Interviewer: The target is a DUF4406 domain-containing protein from Actinomycetaceae.

Target sequence: MKDLDLFRNGEGYRDPTAYAALCHIDEPDYVPKALVYICSPYRGDTGANMRLAREFCATAVDAGYAPIAPHLLLTQFMDDDNPHQRHRAFGINKHLLQVCQELWVYEPRISHGMRQEITWARQLHKPIRFFNHDFQEVTQ

Starting binder sequence: GRPMSEAEANRLENSAIAVAHRMYDRDRRRGLSEEESDERAYAIILRAEEIIAAAFGMTIKELFQKN

Computed backbone of the complex, before any changes:
Amino acid sequence: MKDLDLFRNGEGYRDPTAYAALCHIDEPDYVPKALVYICSPYRGDTGANMRLAREFCATAVDAGYAPIAPHLLLTQFMDDDNPHQRHRAFGINKHLLQVCQELWVYEPRISHGMRQEITWARQLHKPIRFFNHDFQEVTQ
Amino acid sequence: GRPMSEAEANRLENSAIAVAHRMYDRDRRRGLSEEESDERAYAIILRAEEIIAAAFGMTIKELFQKN
Repeated sequence: MKDLDLFRNGEGYRDPTAYAALCHIDEPDYVPKALVYICSPYRGDTGANMRLAREFCATAVDAGYAPIAPHLLLTQFMDDDNPHQRHRAFGINKHLLQVCQELWVYEPRISHGMRQEITWARQLHKPIRFFNHDFQEVTQ
Repeated sequence: GRPMSEAEANRLENSAIAVAHRMYDRDRRRGLSEEESDERAYAIILRAEEIIAAAFGMTIKELFQKN
């Protein structure tokens, strides 16, 4: 095999080949505890709400979880003010919740959109955890 | 009458959510603020959850907690 002996080492430090992968197989992969759906407000002061959602996601990462905040993602390419796109976004969000293991809710401000997500989680039998303004879990 | 089933509860909630979204959109078109439109839509969903919680003999808080 010509690639094996000719120029693998000429690519500098990074070697993305199978040889590099095999040489480091003893390092464990990071495995998050669970995939969690981040439920926090969006409409209203959207700038402040997006900063809040980013901070909530960062807290989840620090706690060892894999967060997904659909309103941070979908609003980059879907128009929340368009009723057809908003309806489609609801379907996407429900699907994302189905693949997540838990719903994490910012308790201090719960909108009707967040209430929908909480209801979905109950119907899907997903654990629901509530967090205060400091992102500390609160007992319900 | 027989007790409300989980499927009936889910249908009631889904219907209330659909109504809440339509009311929110209507209220926004009529010029109500985001906050007022949200409060009115939320109340519709909450009413359905109150009915379900009562049918199951629990509070809303208990309905959404893990046991």

Designer: Every structure and binding outcome here is a computed prediction, not a measurement.

Interviewer: How does binding shift, if at all, with E13L in the binder?

Designer: It is predicted to shift sharply downward. In the binder's first helix, E13 packs against the target's T119, forms a salt bridge with R122 and hydrogen-bonds to Q123. Leucine keeps only the T119 contact. Losing the charged, polar tip probably explains the drop, and the starting design remains the baseline.

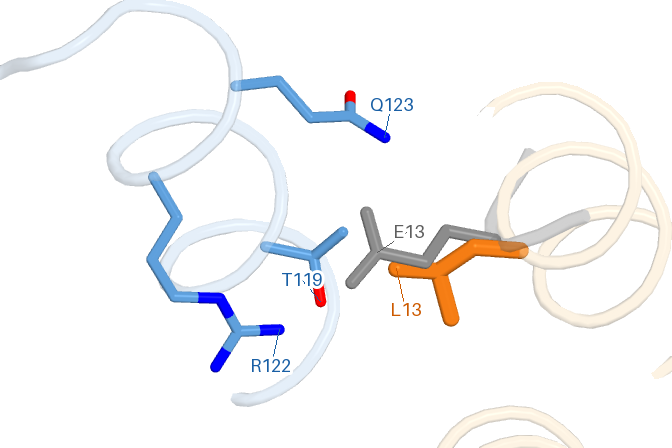
E13L, with the old side chain gray, the new one orange, and target residues T119, R122 and Q123 blue. Only one of the repeated predictions is pictured each time, with dashes for its possible hydrogen bonds; the discussion ignores those that don't recur across predictions.

Interviewer: Will the target be bound less tightly after N10H?

Designer: No, more tightly in the prediction, so N10H joins the baseline. Both side chains rest against the target's Q123 from the first helix. Elsewhere, binder N67 reaches target K126, while binder E6 loses its hydrogen bond to target H125. The ring may cover Q123 better, but the contacts give no clear reason.

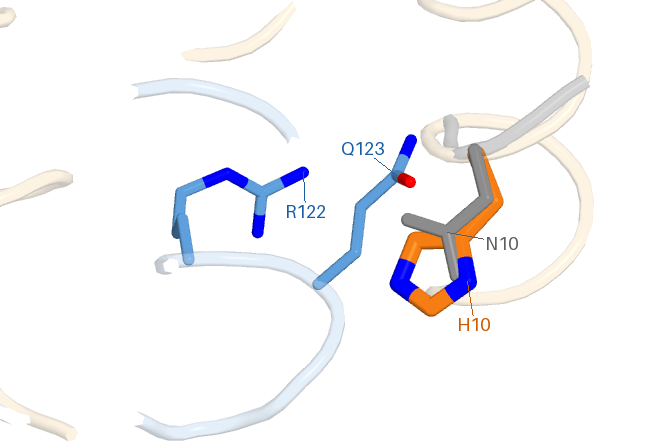
N10H beside target R122 and Q123.

Interviewer: How does Y42Q+L63F compare with that baseline?

Designer: It is expected to underperform badly, and is dropped. Y42, in the binder's second helix, lies against target I110, H112 and R115 and hydrogen-bonds to R115. L63, in the third helix, touches target R122. The variant has no reliable docked arrangement, and this trial cannot separate the two edits.

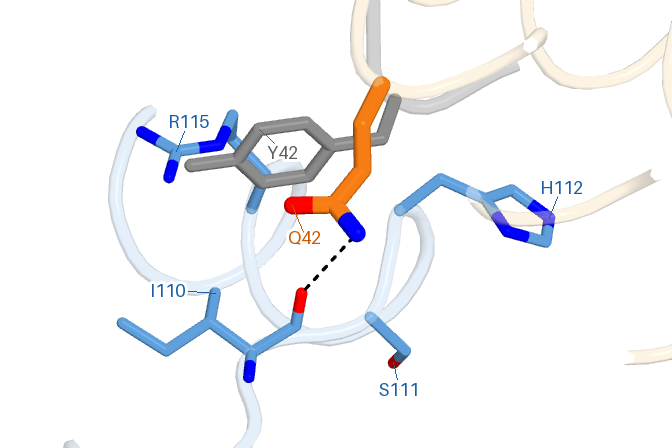
Y42Q, one edit of the pair, with target I110, S111, H112 and R115.

Interviewer: Is Y42Q alone an improvement?

Designer: No, it is a predicted regression, so tyrosine stays. Glutamine keeps the contacts with target H112 and R115, including the hydrogen bond. It also touches S111 and trades packing against I110 for a hydrogen bond to its backbone. In this setting, those gains may not repay the lost aromatic surface.

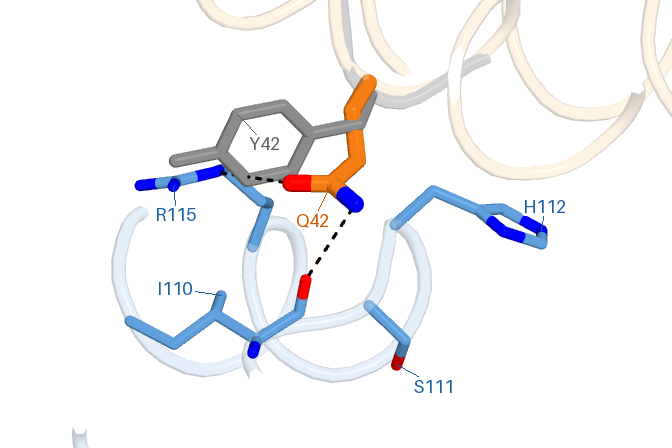
Y42Q among target I110, S111, H112 and R115.

Interviewer: Which way does binding move with E34D+L63F?

Designer: Steeply downward in the model, so neither edit is kept. In the second helix, the shorter aspartate still meets target R43, and adds contact with G44 and a salt bridge to R109. F63 loses leucine's contact with target R122 and finds no stable partner. Both failed pairs contain L63F, which makes it a suspect.

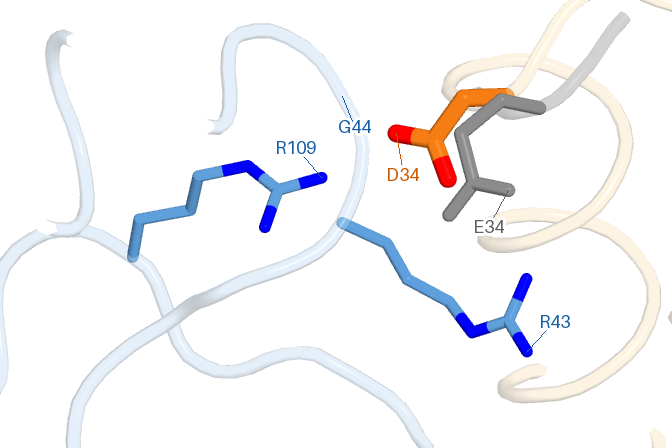
E34D with target R43, G44 and R109.

Interviewer: Does K61R loosen the hold on the target?

Designer: No, the predicted hold is about equally tight, and the baseline stands. From the third helix, lysine touches the target's terminal Q140 and hydrogen-bonds to its backbone. Arginine keeps the positive charge and the packing, though not that bond.

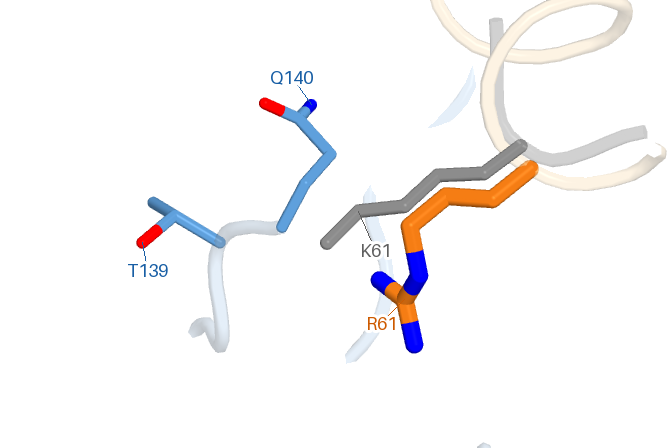
K61R near target T139 and Q140.

Interviewer: How does L63F fare on its own against the baseline?

Designer: It is predicted to fall far short, and is rejected. Leucine sits against target R122, whereas with phenylalanine no dependable complex emerges. The larger, rigid ring may not fit there. This edit could account for both earlier paired failures, so the effect of E34D remains unknown.

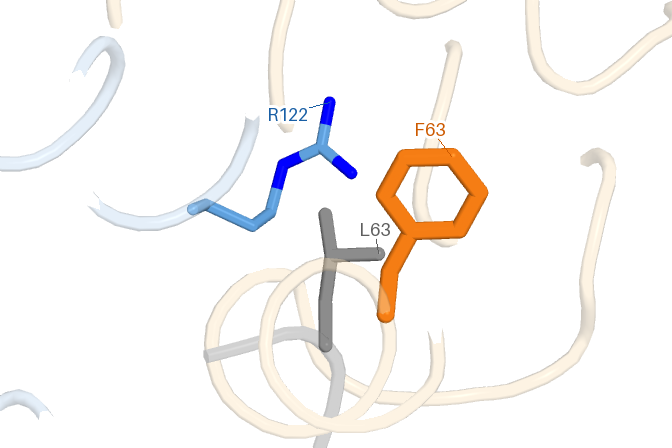
L63F beside target R122, with the variant overlaid on the earlier design's pose.

Interviewer: Does F64W improve binding?

Designer: Predicted binding is neither better nor worse, so F64 stays. This third-helix phenylalanine contacts target I118 and R122. Tryptophan keeps I118, leaves R122 and reaches I110, R115 and F130. That largely hydrophobic patch seems to accommodate a bigger ring without rewarding it here.

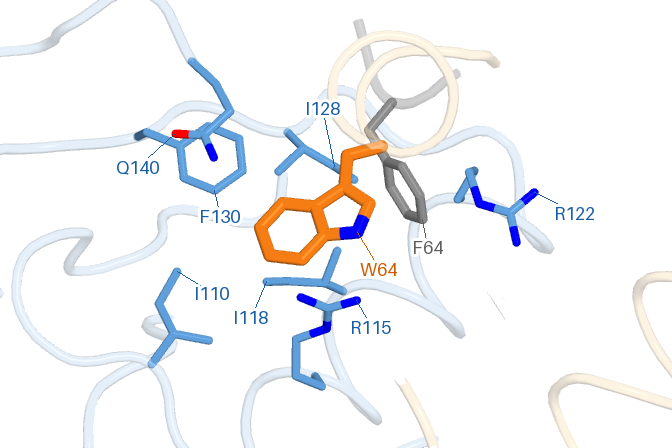
F64W with target I110, R115, I118, R122, I128, F130 and Q140.

Interviewer: Is there any shift with E49S?

Designer: Yes, a large predicted shift downward, and it is discarded. E49, in the second helix, hydrogen-bonds to target T119 and in several models pairs with target R115. With serine, the binder's placement becomes uncertain. Serine is uncharged and probably too short to reach either partner.

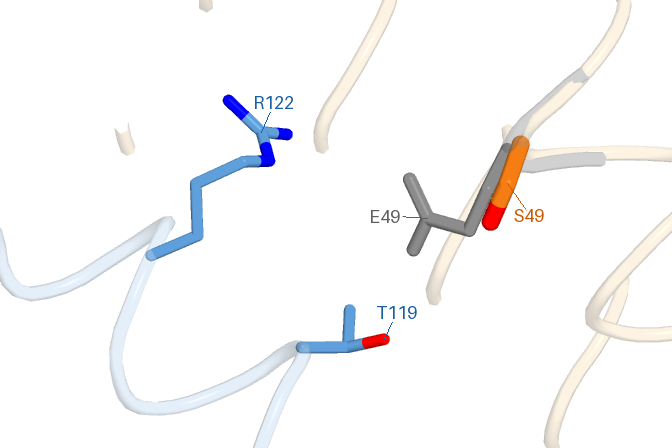
E49S near target T119 and R122, with the variant superimposed on the earlier design's pose.

Interviewer: Will H21F+L63F leave the target less tightly bound?

Designer: Yes, much less tightly by prediction, so both are set aside. H21, in the first helix, rests against target F90 and Q116 and hydrogen-bonds to Q116, a bond phenylalanine cannot make. No convincing complex forms, but L63F does that alone, so H21F cannot be judged.

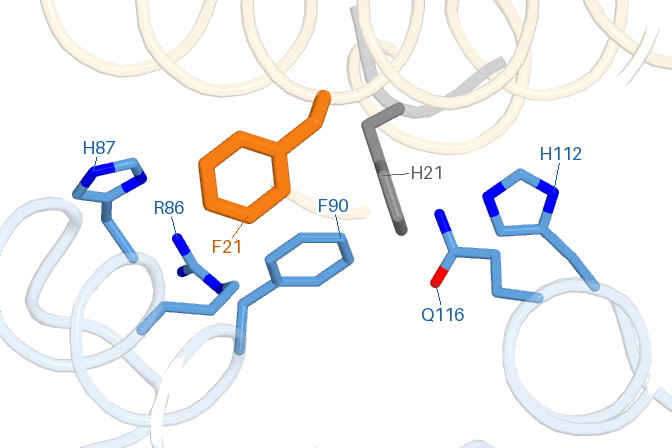
H21F with target R86, H87, F90, H112 and Q116.

Interviewer: How does K61F measure up to the baseline?

Designer: It is expected to do far worse, and is not adopted. Lysine's packing and hydrogen bond at target Q140 give way to an uncertain binding mode. Since arginine is tolerated without that bond, the position probably needs a flexible, positive side chain more than the bond itself.

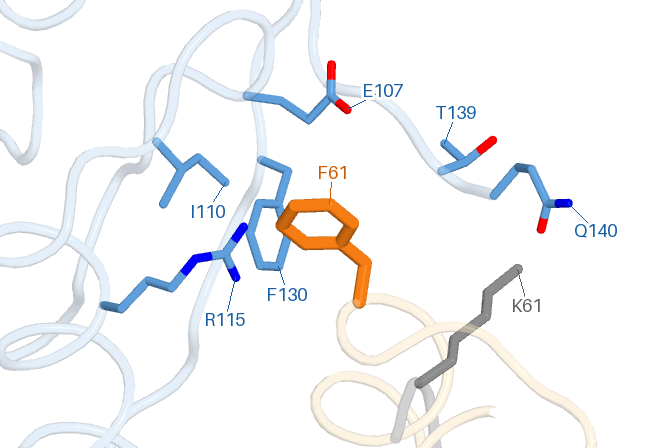
K61F with target E107, I110, R115, F130, T139 and Q140.

Interviewer: Is E6Q+F64W a step forward?

Designer: No, it is a predicted step back, and the baseline holds. In the baseline, first-helix E6 forms a salt bridge with target R122, while neutral glutamine only grazes H125. W64 now contacts just R115 on the target. F64W alone makes little difference, so the cost probably comes from the lost charge or from the combination.

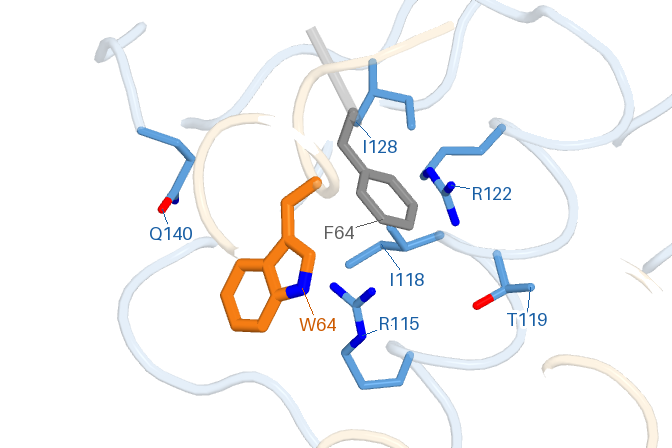
F64W, paired here with E6Q, among target R115, I118, T119, R122, I128 and Q140.

Interviewer: How does binding respond to Y24R?

Designer: It drops steeply in the prediction, so Y24 stays. This first-helix tyrosine lies against target R43 and H112 and hydrogen-bonds to R43. The arginine variant cannot be placed with confidence. Removing the ring and putting a positive charge beside the target's arginine are both plausible causes.

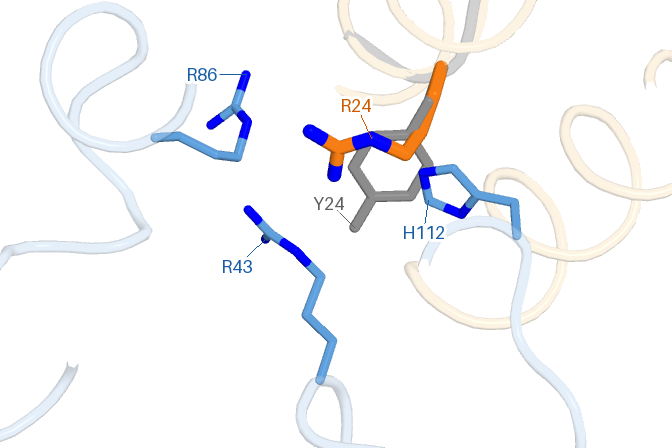
Y24R with target R43, R86 and H112, the variant laid over the earlier design's pose.

Interviewer: Does D38E weaken binding?

Designer: Yes, greatly, according to the model, and it is rejected. From the second helix, D38 touches target S111 and hydrogen-bonds to both the backbone and side chain of H112. Glutamate has the same charge, yet yields no trustworthy pose. Its extra methylene probably pushes the carboxylate out of position.

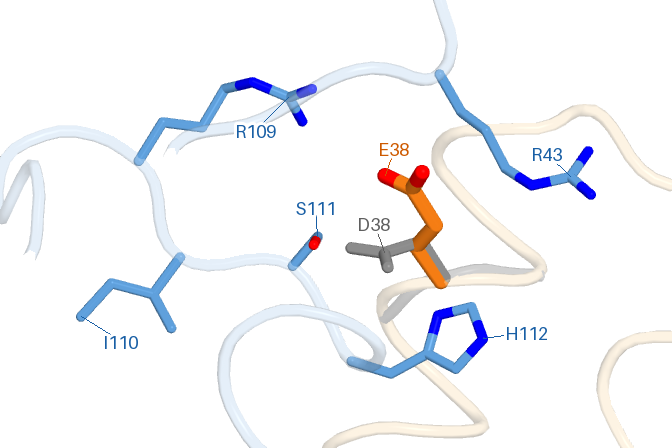
D38E with target R43, R109, I110, S111 and H112, the variant overlaid on the earlier design's pose.

Interviewer: Where does Y24L+E49F stand against the baseline?

Designer: Far below it in predicted binding, with no credible docking, so neither carries forward. Leucine cannot make Y24's hydrogen bond to target R43, nor phenylalanine E49's to target T119. Either loss could matter, and the blame cannot be divided.

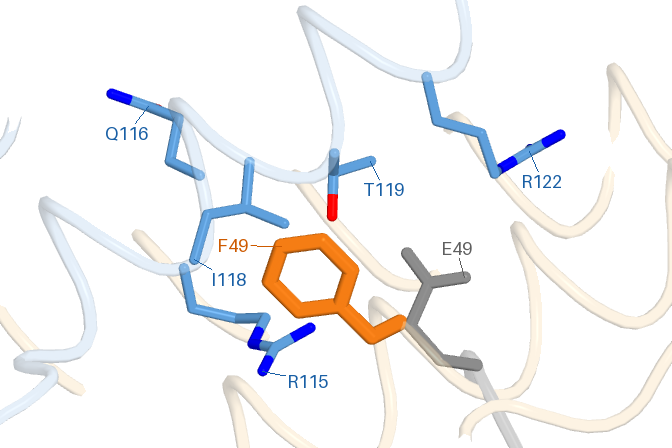
E49F with target R115, Q116, I118, T119 and R122, the variant placed on the earlier design's pose.

Interviewer: Does Y42Q+F64W represent an improvement?

Designer: Yes, a predicted improvement, and both edits enter the baseline. Q42 hydrogen-bonds to the target's I110 backbone and R115, and touches S111 and H112. W64 leaves target R122 to spread across I110, R115, I118 and F130. Separately, Y42Q is worse and F64W neutral, so the gain belongs to the pair. Both meet I110 and R115, and the slimmer glutamine may complement the larger ring. Each makes the same contacts alone, however, so the contacts don't settle why.

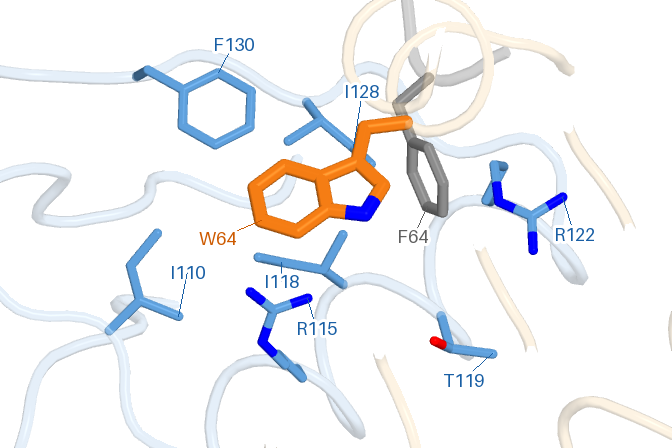
F64W, paired here with Y42Q, among target I110, R115, I118, T119, R122, I128 and F130.

Interviewer: On this baseline, how does binding shift with K61R?

Designer: It is predicted to shift upward, and the edit is kept. Lysine now only brushes target Q140, whereas the longer arginine settles against it. That may explain why an edit that was neutral earlier helps here: it restores a contact that has faded.

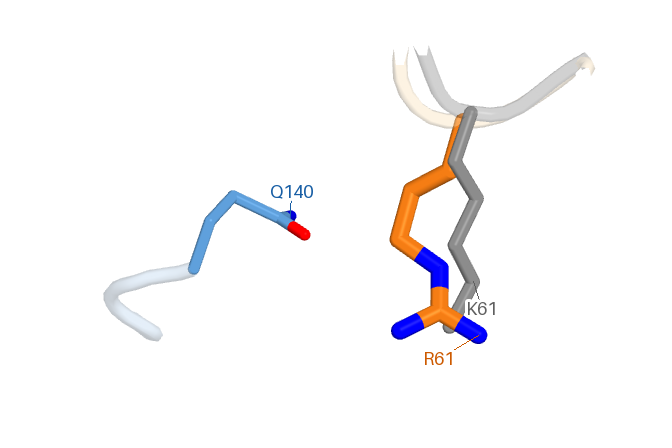
K61R beside target Q140.

Interviewer: Which design is best overall?

Designer: The one carrying N10H+Y42Q+K61R+F64W. Its modelled interface is confident, and its predicted binding is far better than the starting design's.

Final binder sequence: GRPMSEAEAHRLENSAIAVAHRMYDRDRRRGLSEEESDERAQAIILRAEEIIAAAFGMTIRELWQKN

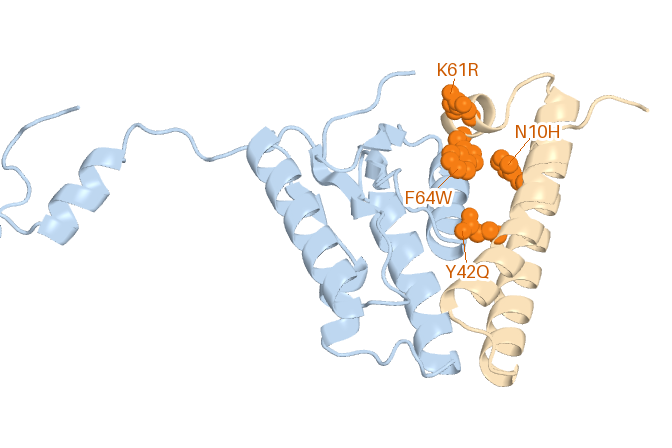
The final complex, with the target pale blue, the binder pale orange and the side chains changed from the start as orange spheres.

Interviewer: What does this target want from a binder?

Designer: The predictions favor well-placed polar groups along the target's helix from H112 to Q123. On the binder, that means glutamate at 13 for target R122 and Q123, glutamate at 49 near target R115 and T119, and short aspartate at 38 for target H112. They also favor tyrosine at 24 against target R43, histidine at 10 against target Q123, and leucine at 63 against target R122. Binder N14, I17, H21 and I45 line the interface too, though none is tested alone.

At the target's patch around I110, R115 and F130, the predictions favor glutamine at 42 together with tryptophan at 64, and then arginine at 61 for target Q140. They argue against stripping the charge from binder positions 13 or 49, lengthening 38, placing arginine at 24, or putting phenylalanine at 61 or 63. They also caution against dismissing an edit after one trial, since its predicted value can change with the residues around it.